The target is a lipocalin/cytosolic fatty-acid binding domain-containing protein from the Bacteroidota/Chlorobiota group, and the binder is an 80-residue minibinder. All structures and binding effects here are computed predictions, with none measured in a laboratory.

Target sequence: MLLLFITTNVNAQELQPVYSVNLNLYAGTWYEIASFPKRFQKNCEYTTANYTITSKGYMLVENRCTKNKKLFYIKGKAFSKKNSGNAKLKVQFLWPFRTKYWIIDLAQDYSYAVVSHPNKKSLWILSRTSTINEEVYQEILSQLKEKGFDINKLKKTKQI

Starting binder: EEKIDFDFLLETLSNPEYAFEVFLFSARSYFAERGIYVSRKTGLKVLKNVLKEYKELIKGSNKELLEKIEEIEEIIKKEQ

Predicted complex (target, then binder):
């Protein structure tokens, strides 16, 4: 009798990015709708991210927010992982520290995107507009819960 | 690229206190991805050492960048 050890990792829920991203359509400005709070975003309002295609093998990243009516911004580089359909990126603000940036949900018309770290401890919900339809937002949350995110940790970002 | 881009870094440092928090988060996340927990205190030491290396590479070749890095070093002192 042949005994096969079939191990299933039912306790590991592997996060999967979207199949493919057209970076020319992904580029441009995104408004942050909600995120898991981070210390660097404390008291941030009107938070945006802008991505610009370059000829240098990366996208230019510009993150902006307003704190106490003063604009703060930082520039970085986003690198696409080969053979990931451009859905697995790494973002660098200070060499050598690149961190994972996975596009895990993306509207067919690129009207919204959901970005996370594969460890599920960082999460951003992005929109092309400063607001998002509430039913669409609730559907995004439902999908995130099924993917194992603690959606109770999300904080809505103040936008105009 | 693996090379340090000093002109790009100068633009990144437009607000040192904002950049400082982003850099510290980036460093801690970098190690966490590799299974290495880095406390805030240890992260400050890592960042201090990285900035020390940047200063050695810059020396007198970019005074404005050196001043911005020194602003971050003062923030690190206050946080320690």
């Amino acid at each position: 009798m042949l005994l096969l050890f079939i191990t299933t990792n039912v306790n590991a829920q592997e996060l999967q990015p979207v199949y493919s991203v057209n970076l020319n359509l992904y580029a441009g400005t995104w408004y942050e709708i909600a995120s898991f709070p981070k210390r660097f975003q404390k008291n941030c309002e009107y938070t945006t991210a802008n991505y610009t295609i370059t000829s240098k093998g990366y996208m230019l990243v510009e993150n902006r927010c307003t704190k106490n009516k003063k604009l703060f911004y930082i520039k970085g580089k986003a690198f696409s992982k080969k053979n990931s359909g451009n859905a697995k990126l790494k973002v660098q603000f200070l060499w050598p520290f690149r961190t994972k940036y996975w596009i895990i949900d993306l509207a067919q018309d690129y009207s919204y995107a959901v970005v996370s770290h594969p460890n599920k401890k960082s999460l951003w919900i992005l929109s092309r507009t400063s607001t998002i339809n509430e039913e669409v937002y609730q559907e995004i949350l439902s999908q995130l819960k099924e993917k194992g995110f603690d959606i109770n940790k999300l904080k809505k970002t103040k936008q105009i | 690229e693996e090379k340090i881009d000093f002109d790009f870094l100068l633009e990144t440092l437009s607000n040192p206190e904002y950049a400082f928090e982003v850099f510290l988060f980036s460093a801690r996340s970098y190690f966490a991805e590799r299974g290495i927990y880095v406390s805030r205190k240890t992260g400050l030491k890592v960042l201090k050492n990285v900035l020390k290396e940047y200063k050695e590479l810059i020396k007198g070749s970019n005074k404005e960048l050196l001043e911005k890095i020194e602003e971050i070093e003062e923030i690190i002192k206050k946080e320690q």

The binder's first helix lies against target strands, with F8 and T12 on the stretch from I74 to K77. Its second helix runs from the target's F72 and F40 to its T99 and H117. The binder's opening loop and third helix meet the target loop carrying L94, W95 and F97. Each variant is made from, and compared with, the best design so far.

Q: Is I4F+A27L predicted to make the binder stickier to the target?

A: Yes, stickier, and both edits carry forward. In the opening loop, F4 rests on the target's W95, as isoleucine did. In helix 2, alanine touched only the target's F97, while leucine also reaches L94. Helix 3 gains contacts with the target's L94 and W95. Fuller burial of this greasy loop probably helps, though neither edit can be credited alone.

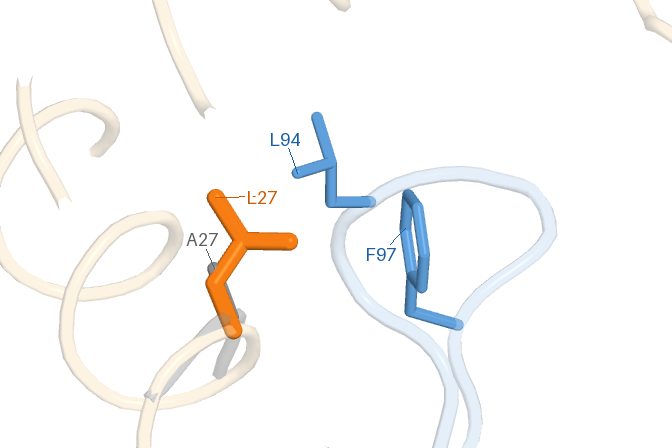
A27L beside the target's L94 and F97, with the old side chain gray, the new one orange and target residues blue. The close-ups each come from a single predicted structure, whose polar contacts are dashed; only those that persist from model to model count as bonds in the text.

Q: My colleague expects Y18F+F25D to bind more poorly than the best design so far. Does the prediction agree?

A: No, predicted binding is comparable, and neither edit is kept. Both lie in helix 2. F18 retains all of tyrosine's contacts, including the target's F40, F72 and I74, so the hydroxyl seems dispensable. D25 still touches the target's K38 and F40 and adds a salt bridge to K38, perhaps offsetting the lost ring.

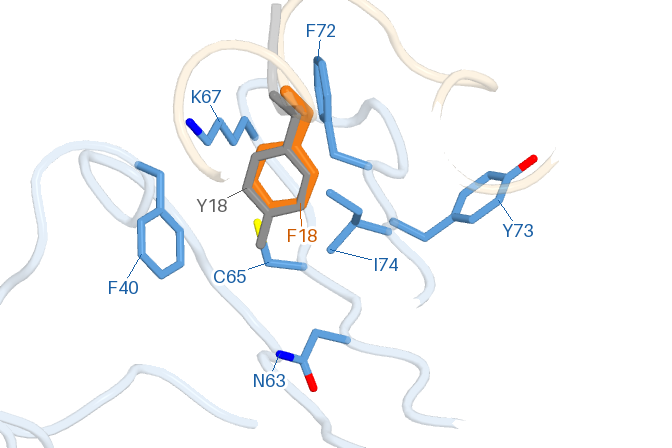
Y18F among the target's F40, K67, F72, Y73 and I74.

Q: How does E2D+S29V change predicted affinity?

A: It probably leaves it unchanged, so both edits are dropped. In the opening loop, the shorter D2 preserves the salt bridge to the target's K77 and hydrogen bonds to Q92 and W95, though the binder's D5 loses its own bridge to K77. In helix 2, valine meets the target's T99 just as serine did.

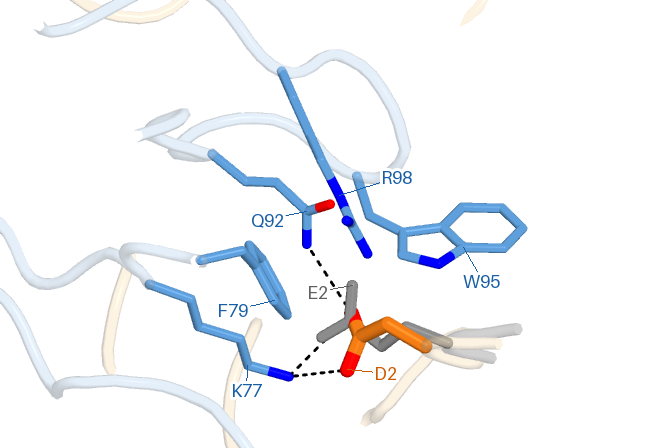
E2D near the target's K77, F79, Q92 and W95.

Q: Does T12I+F25E make the modelled binder stickier?

A: No, about equally sticky in the model, and neither edit stays. In helix 1, isoleucine keeps threonine's contact with the target's I74 but cannot hydrogen-bond to the K75 backbone. E25, like aspartate before it, keeps the ring's partners and pairs with the target's K38. These changes may be minor, or may cancel.

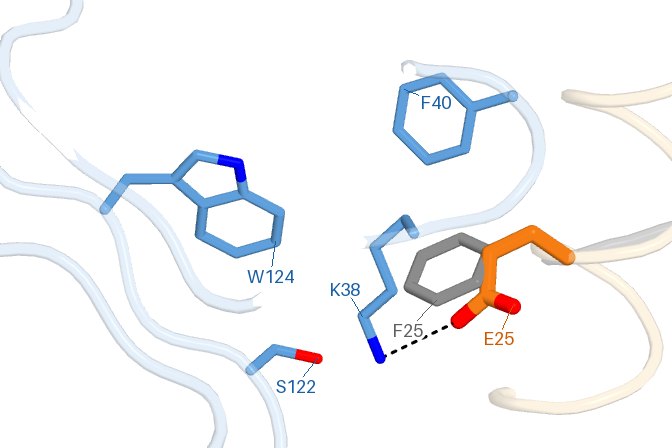
F25E beside the target's K38 and F40.

Q: Is my colleague right that S14F+S29V is predicted to bind more poorly?

A: No, it is predicted to bind more strongly and becomes the best design so far. F14, in helix 1, offers the target's Y73 an aromatic ring in place of a small polar group, while V29 keeps serine's contact with T99. The binder's N15 gains a hydrogen bond to the target's L71 backbone, and its F8 reaches the target's Y58. S29V made no difference alongside E2D, which hints at F14 without isolating it.

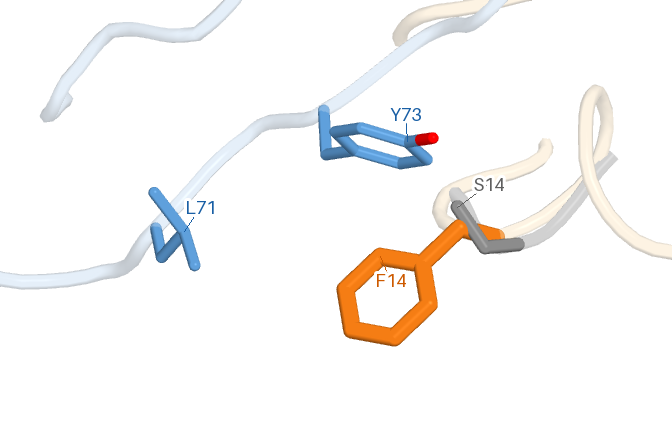
S14F next to the target's L71 and Y73.

Q: What does F4M+E11L do to predicted affinity?

A: It probably lowers it, and the edits are discarded. M4 still touches the target's W95, but helix 3 loses contacts with that loop. In helix 1, E11 formed a salt bridge with the target's K75, whereas uncharged leucine only grazes Y73 and K75. Losing the charge pair is a plausible cause, though methionine may contribute.

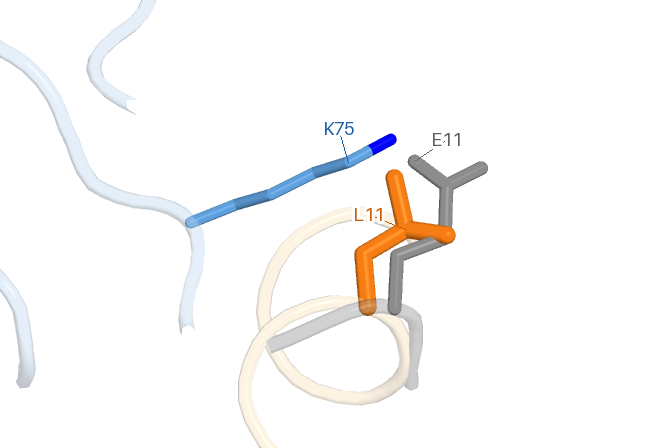
E11L beside the target's K75.

Q: Is E33W+R40D predicted to make the binder stickier?

A: No, far less sticky by prediction, and it is set aside. E33, in helix 2, hydrogen-bonded to the target's H117 and K100 backbone, and bulky tryptophan has no carboxylate to do so. R40, in helix 3, sat near the target's like-charged R39, so aspartate might seem welcome. The variant finds no reliable placement, leaving its contacts unknown.

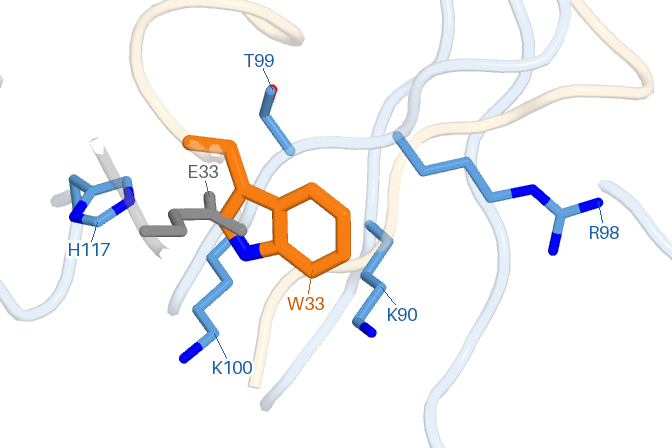
E33W near the target's T99, K100 and H117, with the variant laid onto the earlier design's pose.

Q: My colleague thinks E2F+Y18V weakens predicted binding. What is your opinion?

A: The model agrees, by a large margin, and neither edit is kept. F2 trades glutamate's salt bridge and hydrogen bonds for contact with the target's W95. Y18 spanned the target's F40, K67, F72, Y73 and I74, but the short valine reaches only F72. Either loss could explain the result.

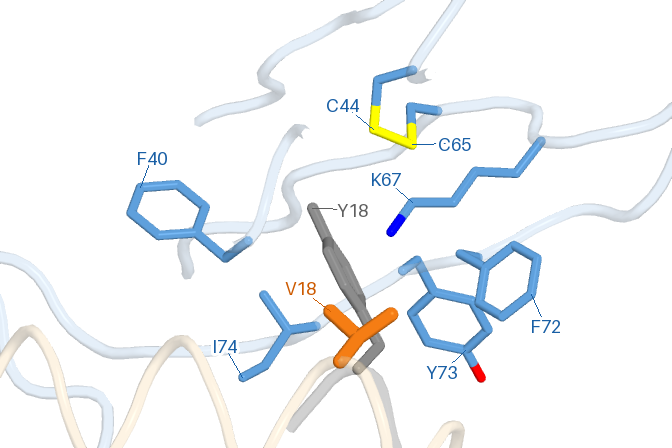
Y18V amid the target's F40, K67, F72, Y73 and I74.

Q: How does Y30F+L57M affect computed affinity?

A: It probably leaves it unchanged, and the edits are not retained. In helix 2, either ring at position 30 lies against the target's F97, suggesting the hydroxyl adds little. In helix 3, methionine settles against the target's W95, which leucine only brushed, without evident benefit.

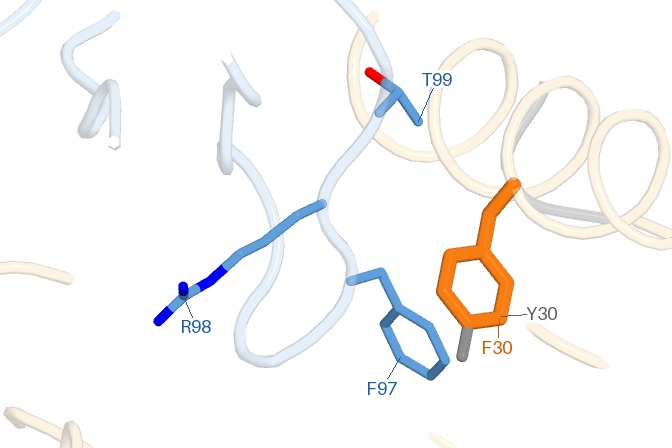
Y30F beside the target's F97, R98 and T99.

Q: Should we expect E21F+V22A to make the binder stickier?

A: No, it is predicted to be much less sticky and is dropped. In helix 2, E21 formed a salt bridge with the target's R39, while V22 nestled among its F40, I74 and F93. Removing a charge and shrinking a hydrophobic side chain could both hurt, and no trustworthy pose emerges to distinguish them.

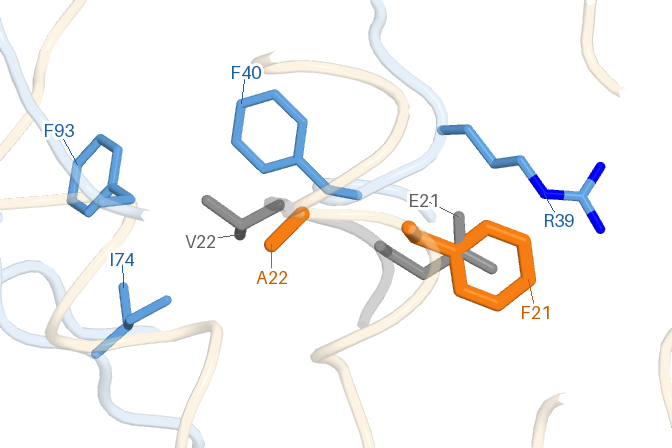
E21F+V22A near the target's R39, F40, I74 and F93, with the variant laid onto the earlier design's pose.

Q: Does T12Q+E33R bind more poorly in the model, as my colleague suspects?

A: Yes, far more poorly as modelled, so it is discarded. The binder sits differently, and neither new residue holds a steady contact. Gone are T12's hydrogen bond to the target's K75 and E33's to K100 and H117. The earlier T12I variant tolerated losing the first, so suspicion falls more on reversing the charge at position 33.

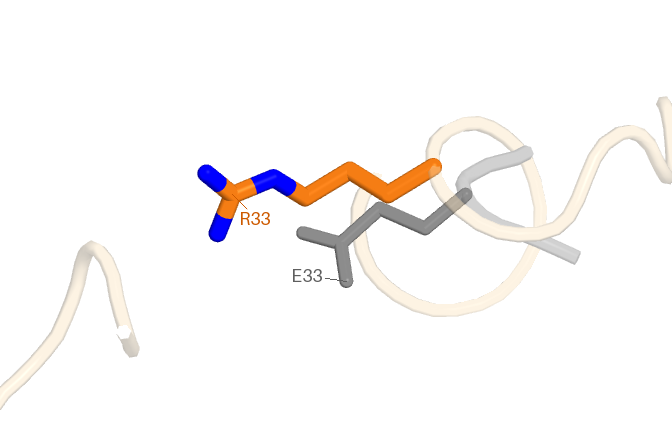
E33R with the old binder laid onto the new pose, and no target residue close enough to draw.

Q: How does E21R+L27V change predicted affinity?

A: It probably lowers it greatly, and neither edit stays. The pose shifts, leaving R21 without a stable partner, while V27 merely skims the target's W95 instead of covering L94 and F97. Arginine would put a positive charge beside the target's R39, a likely source of repulsion, though the smaller valine may also matter.

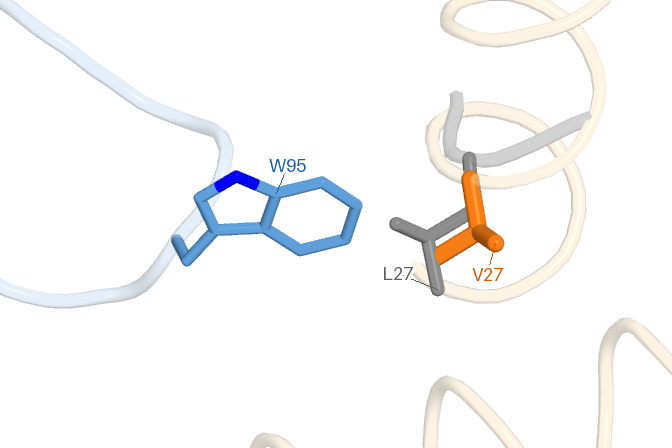
L27V near the target's W95, with the old binder laid onto the new pose.

Q: Does E2D+F25Y make the binder stickier in the prediction?

A: No, predicted stickiness is about equal, and both edits are dropped. D2 again preserves glutamate's polar contacts. Y25 stays on the target's K38 and F40 and adds a hydrogen bond to S122, which may merely replace a bond to water.

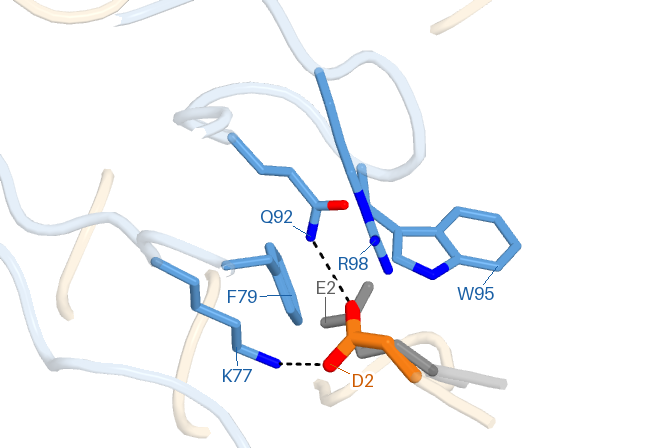
E2D beside the target's K77, F79, Q92 and W95.

Q: My colleague expects weaker binding from Y18F+R40W. Is that the prediction?

A: No, computed binding is comparable, and the best design so far stands. F18 again keeps tyrosine's partners. W40 lies against the target's R39 without arginine's like charge, and the binder's E79 gains a salt bridge to R39. These contacts look favorable and do not explain the absence of a gain.

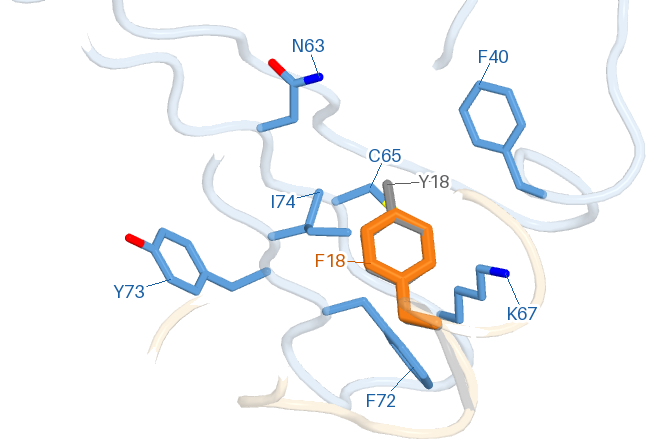
Y18F surrounded by the target's F40, K67, F72, Y73 and I74.

Q: How does F14L+V50A alter predicted affinity?

A: It probably lowers it, so neither edit is kept. L14 still touches the target's Y73, but the binder's N15 loses its hydrogen bond to the target's L71. In helix 3, V50 contacted the target's L94 and F97, while alanine hardly reaches F97. Thinner cover of that hydrophobic loop is a plausible cost.

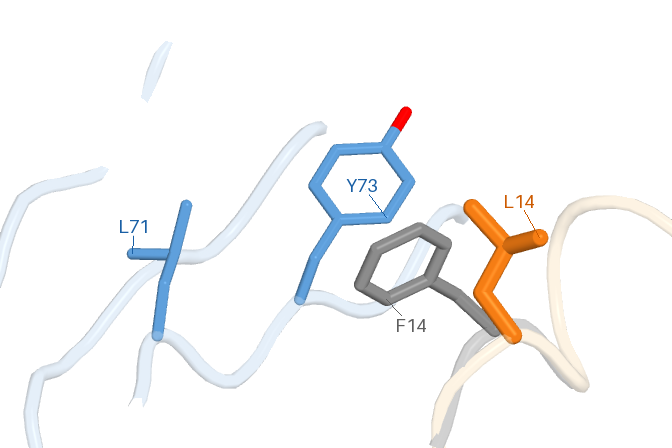
F14L beside the target's L71 and Y73.

Q: Is E17D+E21F expected to make the binder stickier?

A: No, far less sticky in the model, and it is set aside. E17, in helix 2, paired with the target's K70 and touched F72. Aspartate keeps its charge with less reach, while F21 cannot pair with the target's R39. No dependable pose is found. Every variant replacing E21 fares much worse, which implicates that salt bridge, although each carries another edit.

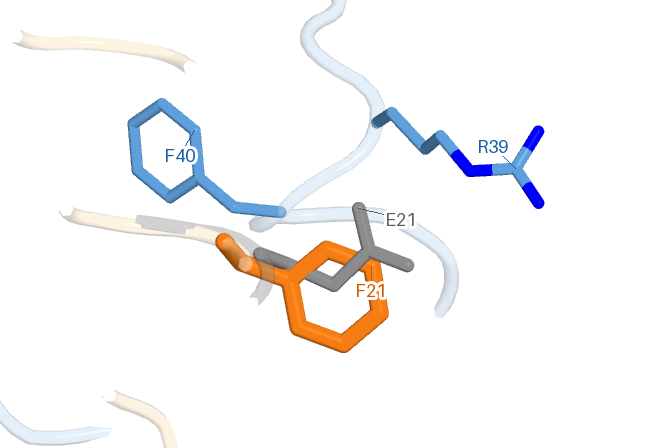
E21F near the target's R39 and F40, with the variant laid onto the earlier design's pose.

Q: Is S26I+E33Q predicted to bind more poorly, as my colleague believes?

A: Yes, the prediction is much poorer, and both edits are dropped. In helix 2, S26 grazed the target's F93 and T99, whereas isoleucine leans on F97. Q33 holds no lasting contact despite resembling glutamate, and the binder's distant E11 loses its bridge to the target's K75. Position 33 may need the negative charge itself, though isoleucine could also disturb the fit.

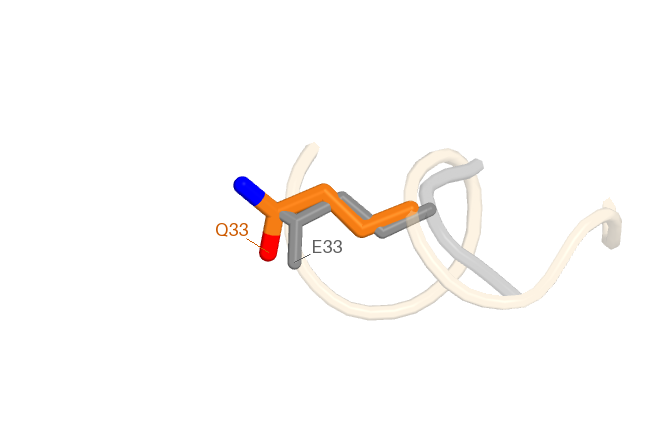
E33Q with the old binder laid onto the new pose, and no target residue near enough to draw.

Q: What does F4L+F14E do to computed affinity?

A: It probably leaves it unchanged, and neither edit is adopted. L4 stays on the target's W95 and E14 on its Y73, though the binder's N15 again loses its bond to the target's L71. Neither ring appears essential, which points toward E11L and V50A in the earlier pairs with F4M and F14L.

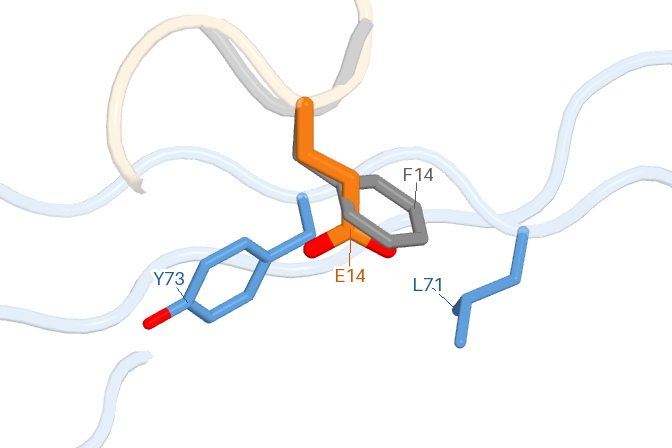
F14E next to the target's L71 and Y73.

Q: Does F4Y+L47P make the modelled binder stickier?

A: No, it is predicted to be far less sticky and is discarded. F4 rested on the target's W95 and L47 on its L94, and the variant has no convincing pose. Tyrosine adds only a hydroxyl, whereas proline tends to break helices, so disruption of helix 3 is the likelier cause.

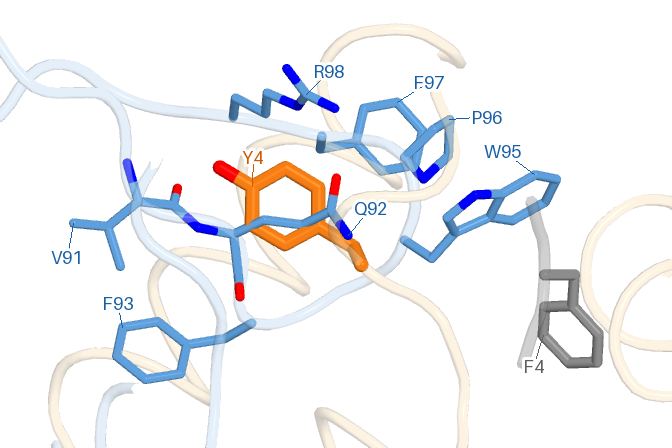
F4Y near the target's F93, W95 and F97, with the variant laid onto the earlier design's pose.

The best design overall carries I4F+S14F+A27L+S29V. It is predicted to bind far better than the start, with a confidently modelled interface.

Final binder: EEKFDFDFLLETLFNPEYAFEVFLFSLRVYFAERGIYVSRKTGLKVLKNVLKEYKELIKGSNKELLEKIEEIEEIIKKEQ

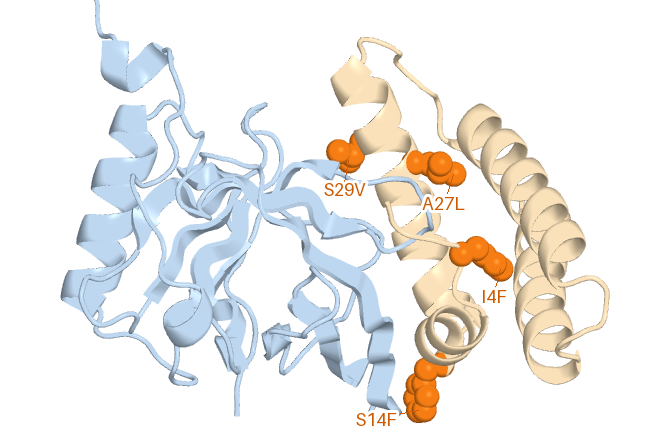
The final complex, with the target pale blue, the binder pale orange and side chains that differ from the start as orange spheres.

Because edits come in pairs, each position's role is an inference. The predictions favor hydrophobic cover of the target's L94, W95 and F97, supplied by binder positions 4, 23, 27, 30, 47, 50 and 54. They favor an aromatic ring at binder position 18, with V22 nearby, against the target's F40 and I74. They also favor acidic binder residues: E21 for the target's R39, E33 for its H117 and K100 backbone, E11 for its K75, and either acid at position 2 for its K77.

Binder position 25 accepts rings or acids, position 40 accepts tryptophan, and position 14 takes phenylalanine in the best design without clearly requiring it. The predictions argue against removing or reversing the charges at binder positions 21 and 33, shrinking the side chains at 18, 22, 27 or 50, and placing proline in helix 3.